Mutating a minibinder against a putative DksA-type zinc finger protein

The target was a putative DksA-type zinc finger protein from Pseudoalteromonas.

Target sequence: MLPMAARLNAFKDRLNHELIELQNLLLKQLTDSDTAIEQQLAVHLKSSSNENWVELLEHKVSPHFNELIAKLNRIEAALCQFDIGQFGYCADCEEIIELARLENDPTEQRCASCAKK

Starting binder: MDAEEEELERLLELAERLIGAADSPEAKMEIIRELYRFFQRNFKSPRLKRAARKIIRAWVRAVRAEN

Predicted structure:
């Protein structure tokens, strides 16, 4: 059996990599926007080291950003679960989330059974 | 301030007292984990869940720094 520590490290590294890629994508799209507010948000986010991106962007940018912001929120939630030792446990029933679900999407917060509800 | 925000603030005040009273880093971490689960199950507002996550992460950093 693959050691759990090695498997968890791989998921954490993937989440951190996806976070950086998503932040760069958001900055690119905000910078290239025709909307002055979105351009100003890009400048602000580039100059800040400890900003809460979701809170700054939510409800302030055009709706086509909504999926990216939702993804960012899910990545941050998964990383919080790593900090507290709860990554990979279903938020509803506390059973281990199926490995295949986590390999498909490491931001999964529910097992297959609870996700159907 | 809505009722959910007031409840979160009250719970955070209680949580800090419970964490401060715990006599080991392991006991502090268990309290933090239980609070995380409680917040995720019982609060509906995505904004408040995010605020709670920030506080949870700060508590974890403080416990680890006391190591």

All structures, and every call on whether a mutation strengthened, weakened or maintained binding, were computed rather than measured.

1. The first mutant was Leu11Ala + Gln40Asn, in binder helices 1 and 2, where neither original residue had a steady target contact. With this pair, the modelled complex seemed more tightly bound. The new residues made no steady contact either, but binder Val60 now packed against target Asp83 and binder Arg61 formed a salt bridge with target Glu51, suggesting an indirect benefit. This mutant became the parent sequence, the base for further mutations.

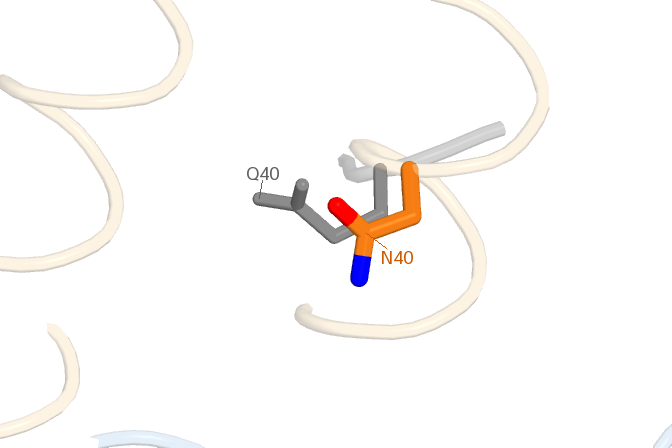
Gln40Asn, with the old side chain gray and the new one orange; target residues, blue in close-ups, are too distant to appear here. Each close-up shows one of several predicted models, with close polar atoms joined by dashes; the discussion ignores those that don't recur across predictions.

2. Arg50Met + Arg53Phe changed helix 3. Arg50 had touched target Val54 and Asn73 and paired with Glu58, while Arg53 had hydrogen-bonded to target Asn73 and lain against Glu76, Ala77 and Cys80. The predicted verdict was destabilizing for binding. No reliable pose emerged, so I can only infer that hydrophobic side chains were poor substitutes for arginine's charge and hydrogen bonding. The parent sequence stayed.

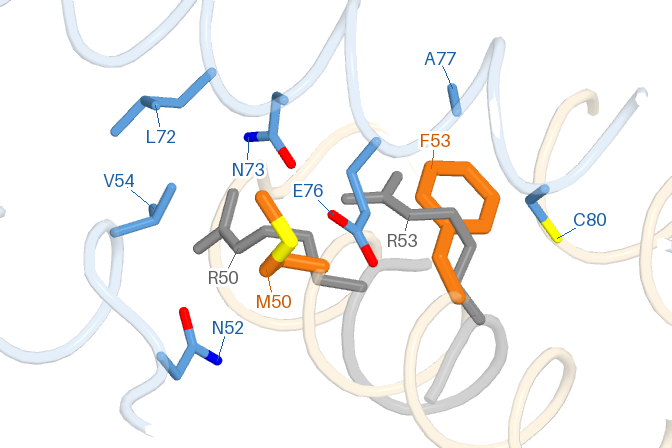
Arg50Met + Arg53Phe, with target residues including Val54, Asn73, Glu76 and Cys80.

3. Ser45Asp + Val60Ala altered a loop serine with no lasting target contact and the helix 3 valine resting on target Asp83. Once these were made, the binder was predicted to bind better. Ala60 still touched Asp83, and Asp45 found no steady partner. Binder Ile32 gained packing on target Ile84, binder Tyr36 a hydrogen bond to target Gln109, and binder Arg61 a salt bridge to Asp83. The smaller alanine may have let the helices settle closer, though its effect was not isolated. Both mutations were kept.

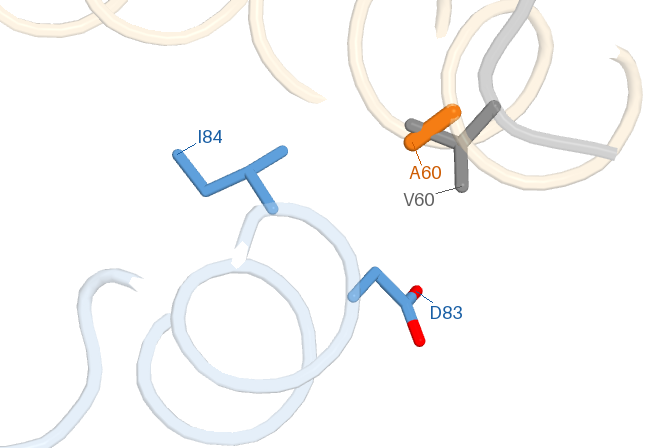
Val60Ala beside target Asp83 and Ile84.

4. Ile32Val + Tyr36Arg fell in helix 2, where both residues had touched target Ile84, and Tyr36 also target Cys80, Gln81 and Gln109. The binder ended up with about the same predicted binding. Val32 only grazed Ile84, while Arg36 kept Cys80 and Ile84 but lacked the Gln109 hydrogen bond. Arginine's long aliphatic stem perhaps stood in for the ring. The pair was not adopted.

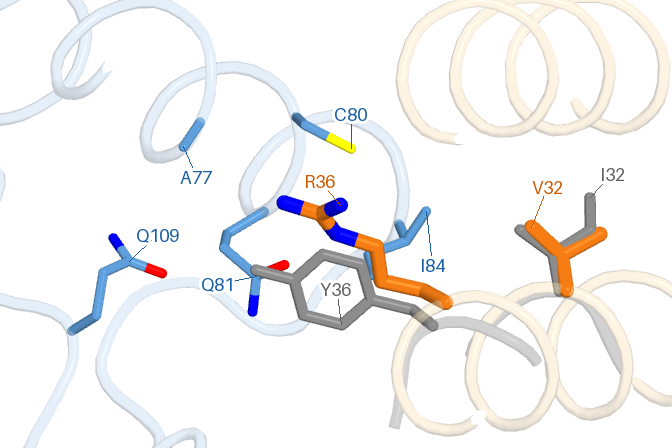
Ile32Val + Tyr36Arg, with target Ala77, Cys80, Gln81, Ile84 and Gln109.

5. In Arg33Trp + Arg57His, the helix 2 arginine had packed against target Ile84 and hydrogen-bonded to its backbone. The helix 3 arginine had covered target Leu79 and Cys80 and formed salt bridges with Glu51, Glu76 and Asp83. Computed binding worsened sharply, and the mutant was dropped. The binder could not be placed with confidence. Histidine, short and mostly neutral, probably could not serve that acidic cluster, and tryptophan's bulk may have added trouble.

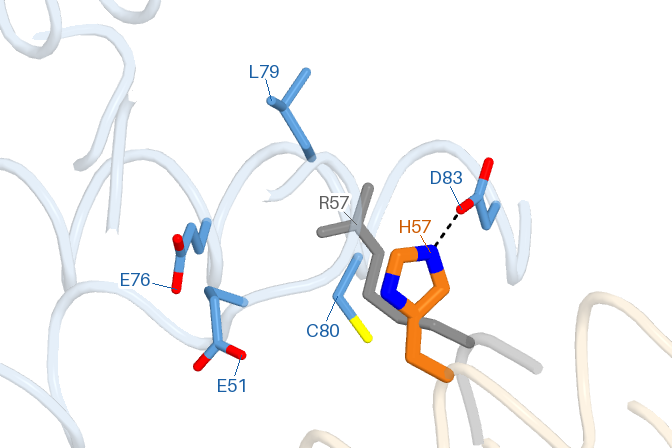
Arg57His amid target Glu51, Glu76, Leu79, Cys80 and Asp83.

6. Met29Arg + Ile32Ala replaced two helix 2 residues that had leaned on target Ile84. The predicted result was a large impairment. Arg29 only brushed target Asp83 and Ile84, although Ala32 still packed on Ile84. Among other shifts, binder Arg57 lost its salt bridge to target Glu51. Reduced hydrophobic cover for Ile84 was a plausible cause. Neither mutation was kept.

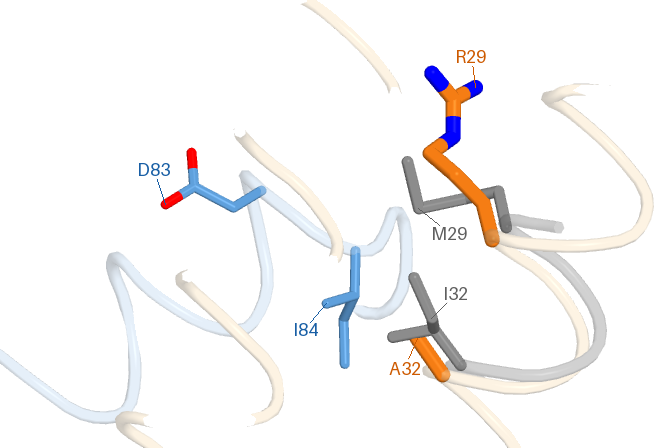
Met29Arg + Ile32Ala near target Asp83 and Ile84.

7. Leu18Glu + Arg64Lys combined a helix 1 site lacking steady target contact with a helix 3 arginine that had hydrogen-bonded to the backbone of target Phe82 and Asp83. With these mutations, the complex was predicted to be tighter, and the mutant became the parent sequence. Lys64 retained only the Asp83 backbone bond, and Glu18 had no steady partner, so the contacts did not explain the gain.

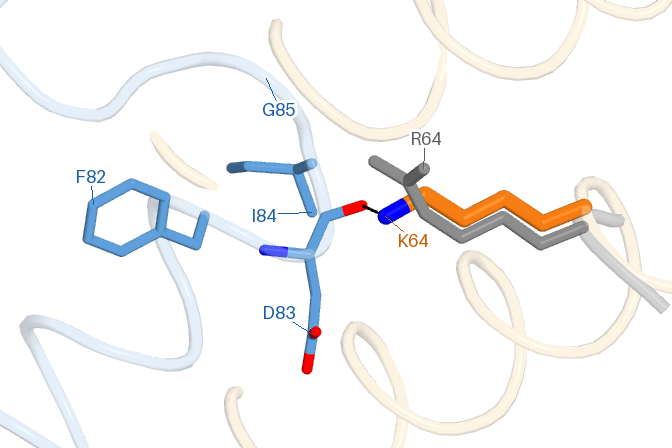
Arg64Lys with target Phe82, Asp83, Ile84 and Gly85.

8. Next came Glu7Leu + Lys54Arg. Glu7 in helix 1 had made no persistent contact, while Lys54 in helix 3 had hydrogen-bonded to target Asn52. The change was computed to destabilize binding and was discarded. Arg54 lay against Asn52 and paired with target Glu55, and the salt bridge to target Glu76 passed from binder Arg57 to Arg53. Even a swap that preserved charge may have disturbed the polar network, though Leu7 could also have contributed.

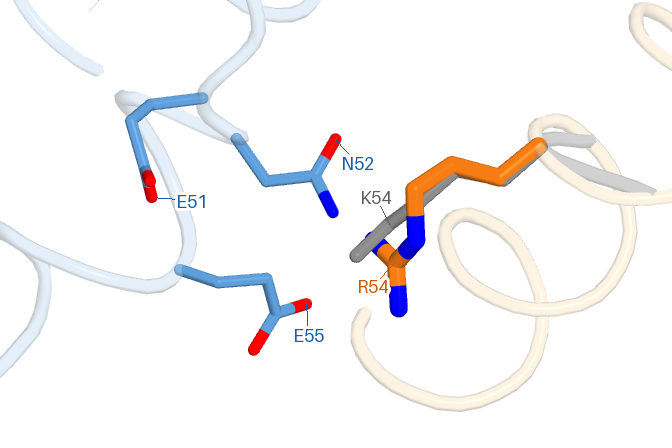
Lys54Arg with target Glu51, Asn52 and Glu55.

9. Arg41Met + Arg53Tyr removed a helix 2 arginine that had bonded to the backbone of target Asp92 and paired with Glu94, along with the arginine holding target Asn73. With both made, the binder was expected to bind far worse. There was no trustworthy pose to inspect, but losing positive charge and polar contacts on both helices was a likely reason. The parent sequence was unchanged.

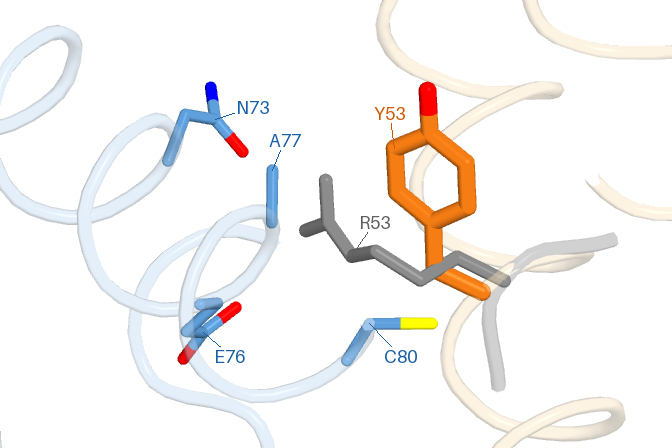
Arg53Tyr with target Asn73, Glu76, Ala77 and Cys80.

10. Arg53Leu + Arg61Met changed the same partner of target Asn73, plus the helix 3 arginine bridging target Glu51 and Asp83. The binder ended up binding much worse in the prediction, so neither was retained. Leu53 reached only target Cys80, Met61 scarcely met Asp83, and binder Lys54 lost its bond to target Asn52. Hydrophobic packing apparently could not replace the charged tips.

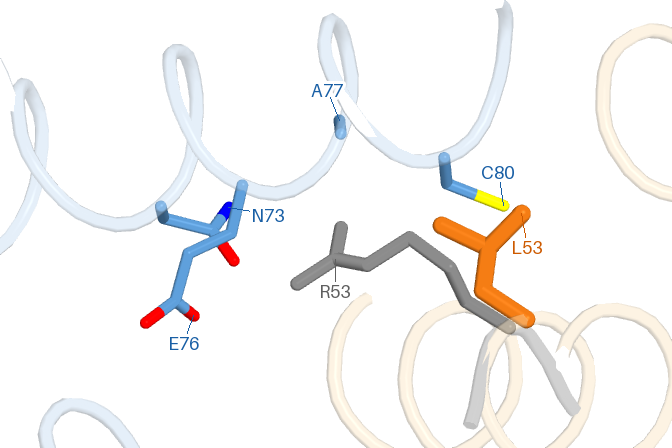
Arg53Leu with target Asn73, Glu76, Ala77 and Cys80.

11. Arg41Phe + Arg47Gln replaced the partner of target Asp92 and Glu94 and a helix 3 arginine that had just grazed target Glu58. Predicted binding worsened. Phe41 made only glancing contact with Asp92, as did Gln47 with target Glu58 and His59. The missing Glu94 salt bridge seemed the likeliest cost, and the pair was set aside.

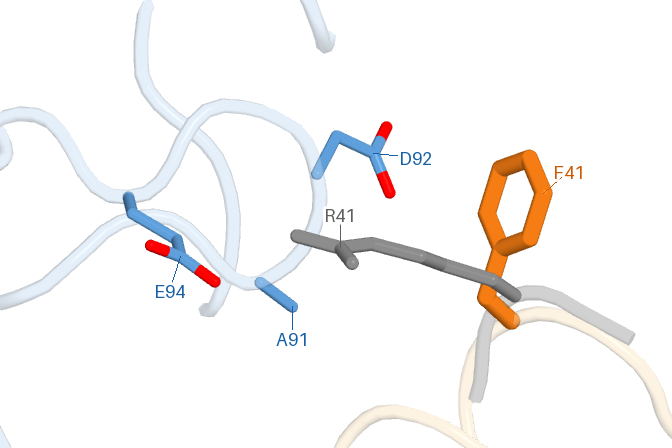
Arg41Phe near target Ala91, Asp92 and Glu94.

12. Ile32Tyr + Arg33Tyr changed neighbours that had both packed against target Ile84, with Arg33 also bonding to its backbone. The computed verdict was severe impairment. Tyr32 hardly reached Ile84. Tyr33 touched target Ile84, Gln86 and Glu94 and hydrogen-bonded to Glu94, but the backbone bond was gone, as was binder Arg37's bond to Gln86. The new contacts presumably did not make up for the old, and the parent sequence stood.

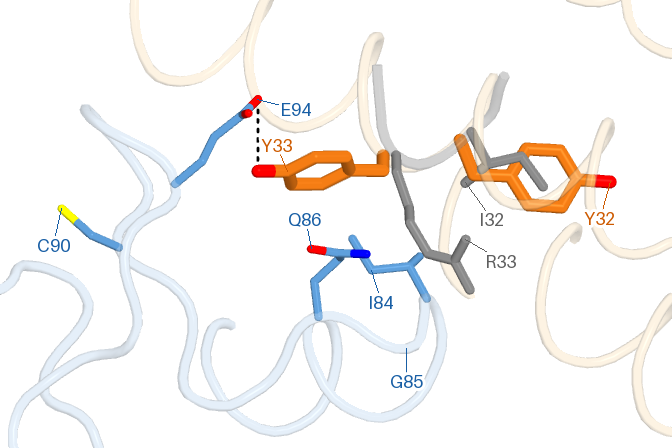
Ile32Tyr + Arg33Tyr with target Ile84, Gly85, Gln86, Cys90 and Glu94.

13. Phe39Arg + Ile55Leu involved residues in helices 2 and 3 with no stable target contact. With this pair, the modelled complex appeared more tightly bound. Neither new residue engaged the target steadily. However, binder Tyr36 traded packing on target Cys80 and Gln81 for a hydrogen bond to Gln81, binder Arg53 gained a bond to the backbone of target Asn73, and binder Ile32 lost its packing on target Ile84. A small adjustment of the helices may have been responsible. Both mutations were carried forward.

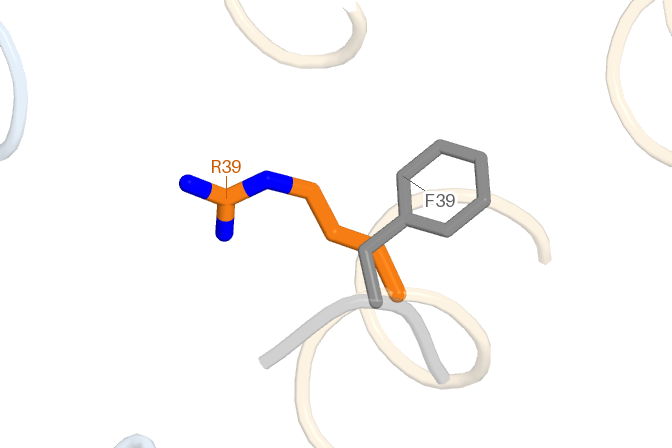
Phe39Arg, with no target residue near enough to be drawn.

14. Met29Leu + Arg41Ile altered the helix 2 residues that had packed on target Ile84 and paired with target Glu94, respectively. The prediction was strongly destabilizing for binding. Neither replacement held a steady contact, and the recently gained bonds to target Gln81 and the Asn73 backbone disappeared. The branched side chains probably lacked the reach, and isoleucine also the charge. The mutant was dropped.

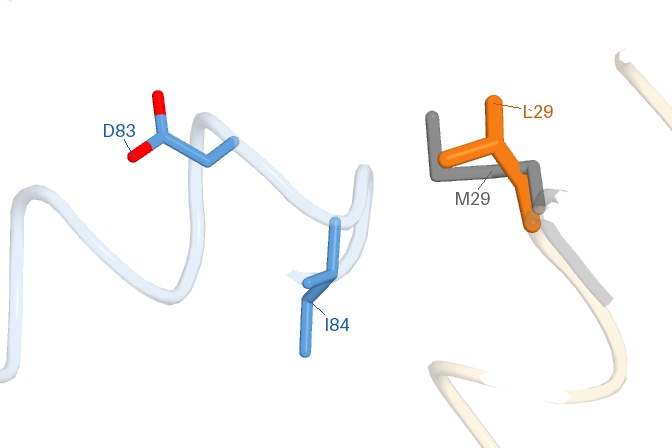
Met29Leu with target Asp83 and Ile84.

15. In Lys54Met + Arg57Tyr, the lysine had bonded to target Asn52, and the arginine had bridged target Glu51 and Asp83 while lying across Leu79 and Cys80. After these mutations, the binder was predicted to bind far worse. Its pose shifted: Met54 had no steady contact, Tyr57 hydrogen-bonded to target Gln81 and Gln109, and binder Met29 left target Ile84. This suggested that the original polar contacts helped hold the binder in register. Neither mutation was kept.

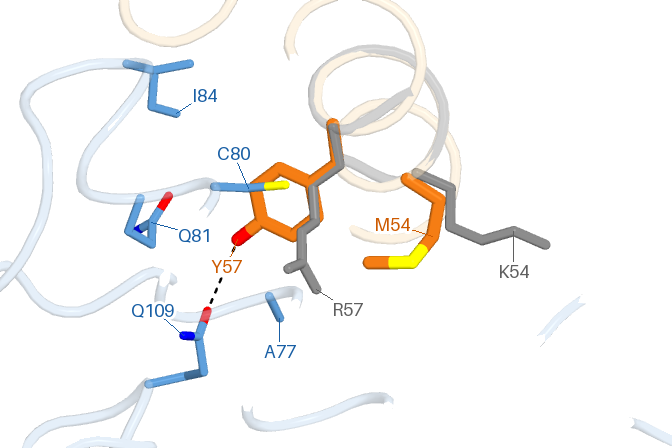
Lys54Met + Arg57Tyr, with the old binder laid onto the new pose beside target Ala77, Cys80, Gln81, Ile84 and Gln109.

16. Arg53Leu + Lys64Arg revisited the residues hydrogen-bonded to target Asn73 and to the backbone of target Asp83. The binder ended up with weaker predicted binding, leaving the parent sequence in place. Leu53 packed against target Ala77 and Cys80 without bonding to Asn73, and Arg64 only skimmed Asp83. Every mutant lacking Arg53 had fared worse, which pointed to a need for its polar tip, although it was never changed alone.

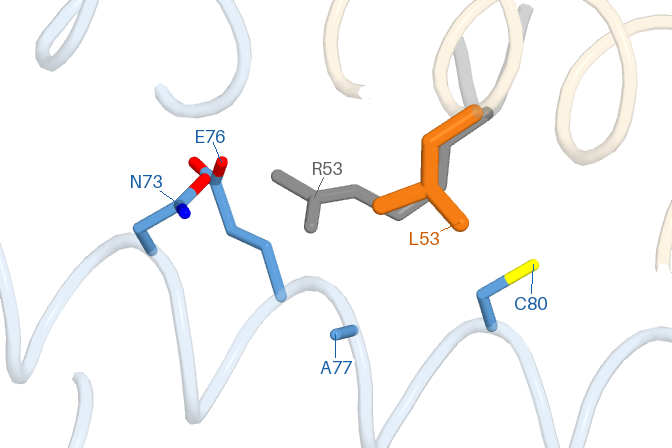
Arg53Leu beside target Asn73, Glu76, Ala77 and Cys80.

17. Ile56Val + Lys64Tyr changed a helix 3 isoleucine in faint contact with target Cys80 and Ile84, and the lysine bonded to the backbone of target Asp83. Predicted binding worsened greatly, and the pair was rejected. No dependable pose was available to explain it. Tyrosine may have fitted poorly where lysine and arginine could donate backbone hydrogen bonds, or valine may have loosened the binder's own packing.

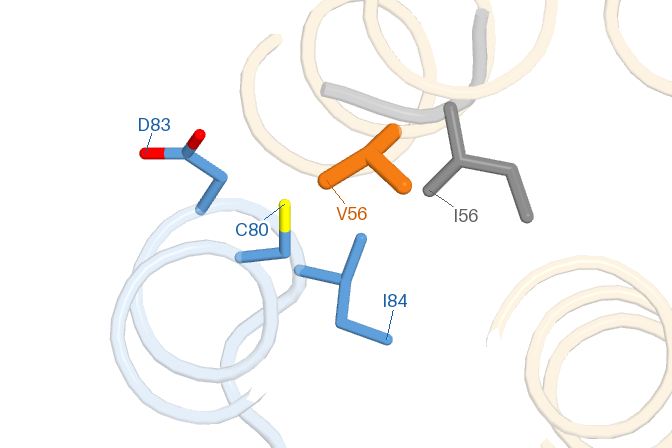
Ile56Val with target Cys80, Asp83 and Ile84.

The best design was mutant 13, carrying Leu11Ala + Leu18Glu + Phe39Arg + Gln40Asn + Ser45Asp + Ile55Leu + Val60Ala + Arg64Lys. It was predicted to bind far better than the starting binder, with a confidently modelled interface.

Final binder: MDAEEEELERALELAEREIGAADSPEAKMEIIRELYRFRNRNFKDPRLKRAARKLIRAWARAVKAEN

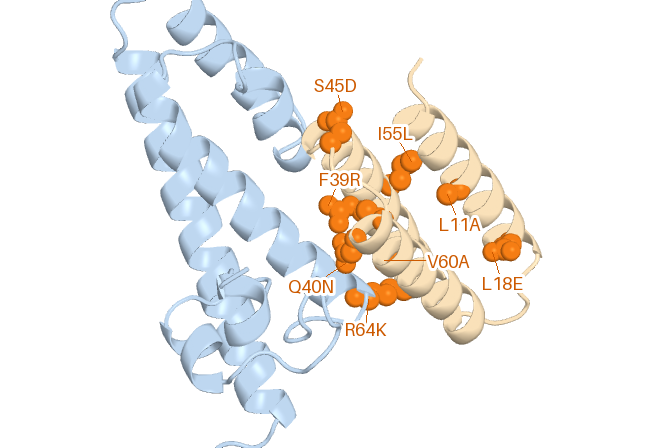
The final complex, with the target pale blue, the binder pale orange and side chains that differ from the start as orange spheres.

Overall, the predictions favored long, positively charged side chains on binder helices 2 and 3, facing an acidic target surface around a small hydrophobic patch at Cys80 and Ile84. On helix 3, binder Arg57 and Arg61 paired with target Glu51 and Asp83, and binder Arg50 with target Glu55 and Glu58. Binder Arg53, Lys54 and Lys64 hydrogen-bonded to target Asn73, Asn52 and the Asp83 backbone, respectively, and a small alanine suited position 60. On helix 2, the favored arrangement was a flexible, hydrophobic Met29 against target Ile84, Arg33 on that residue's backbone, and Arg41 paired with target Glu94. Binder Tyr36 bonded to target Gln81, though arginine was tolerated there alongside Val32.

The predictions argued against replacing the basic interface residues with aromatic or aliphatic ones, and against giving up Met29. Gains came with modest changes at binder positions 60 and 64 and with mutations outside the direct contacts, all leaving the charged network in place. Because mutations always came in pairs, each single-position preference remained an inference.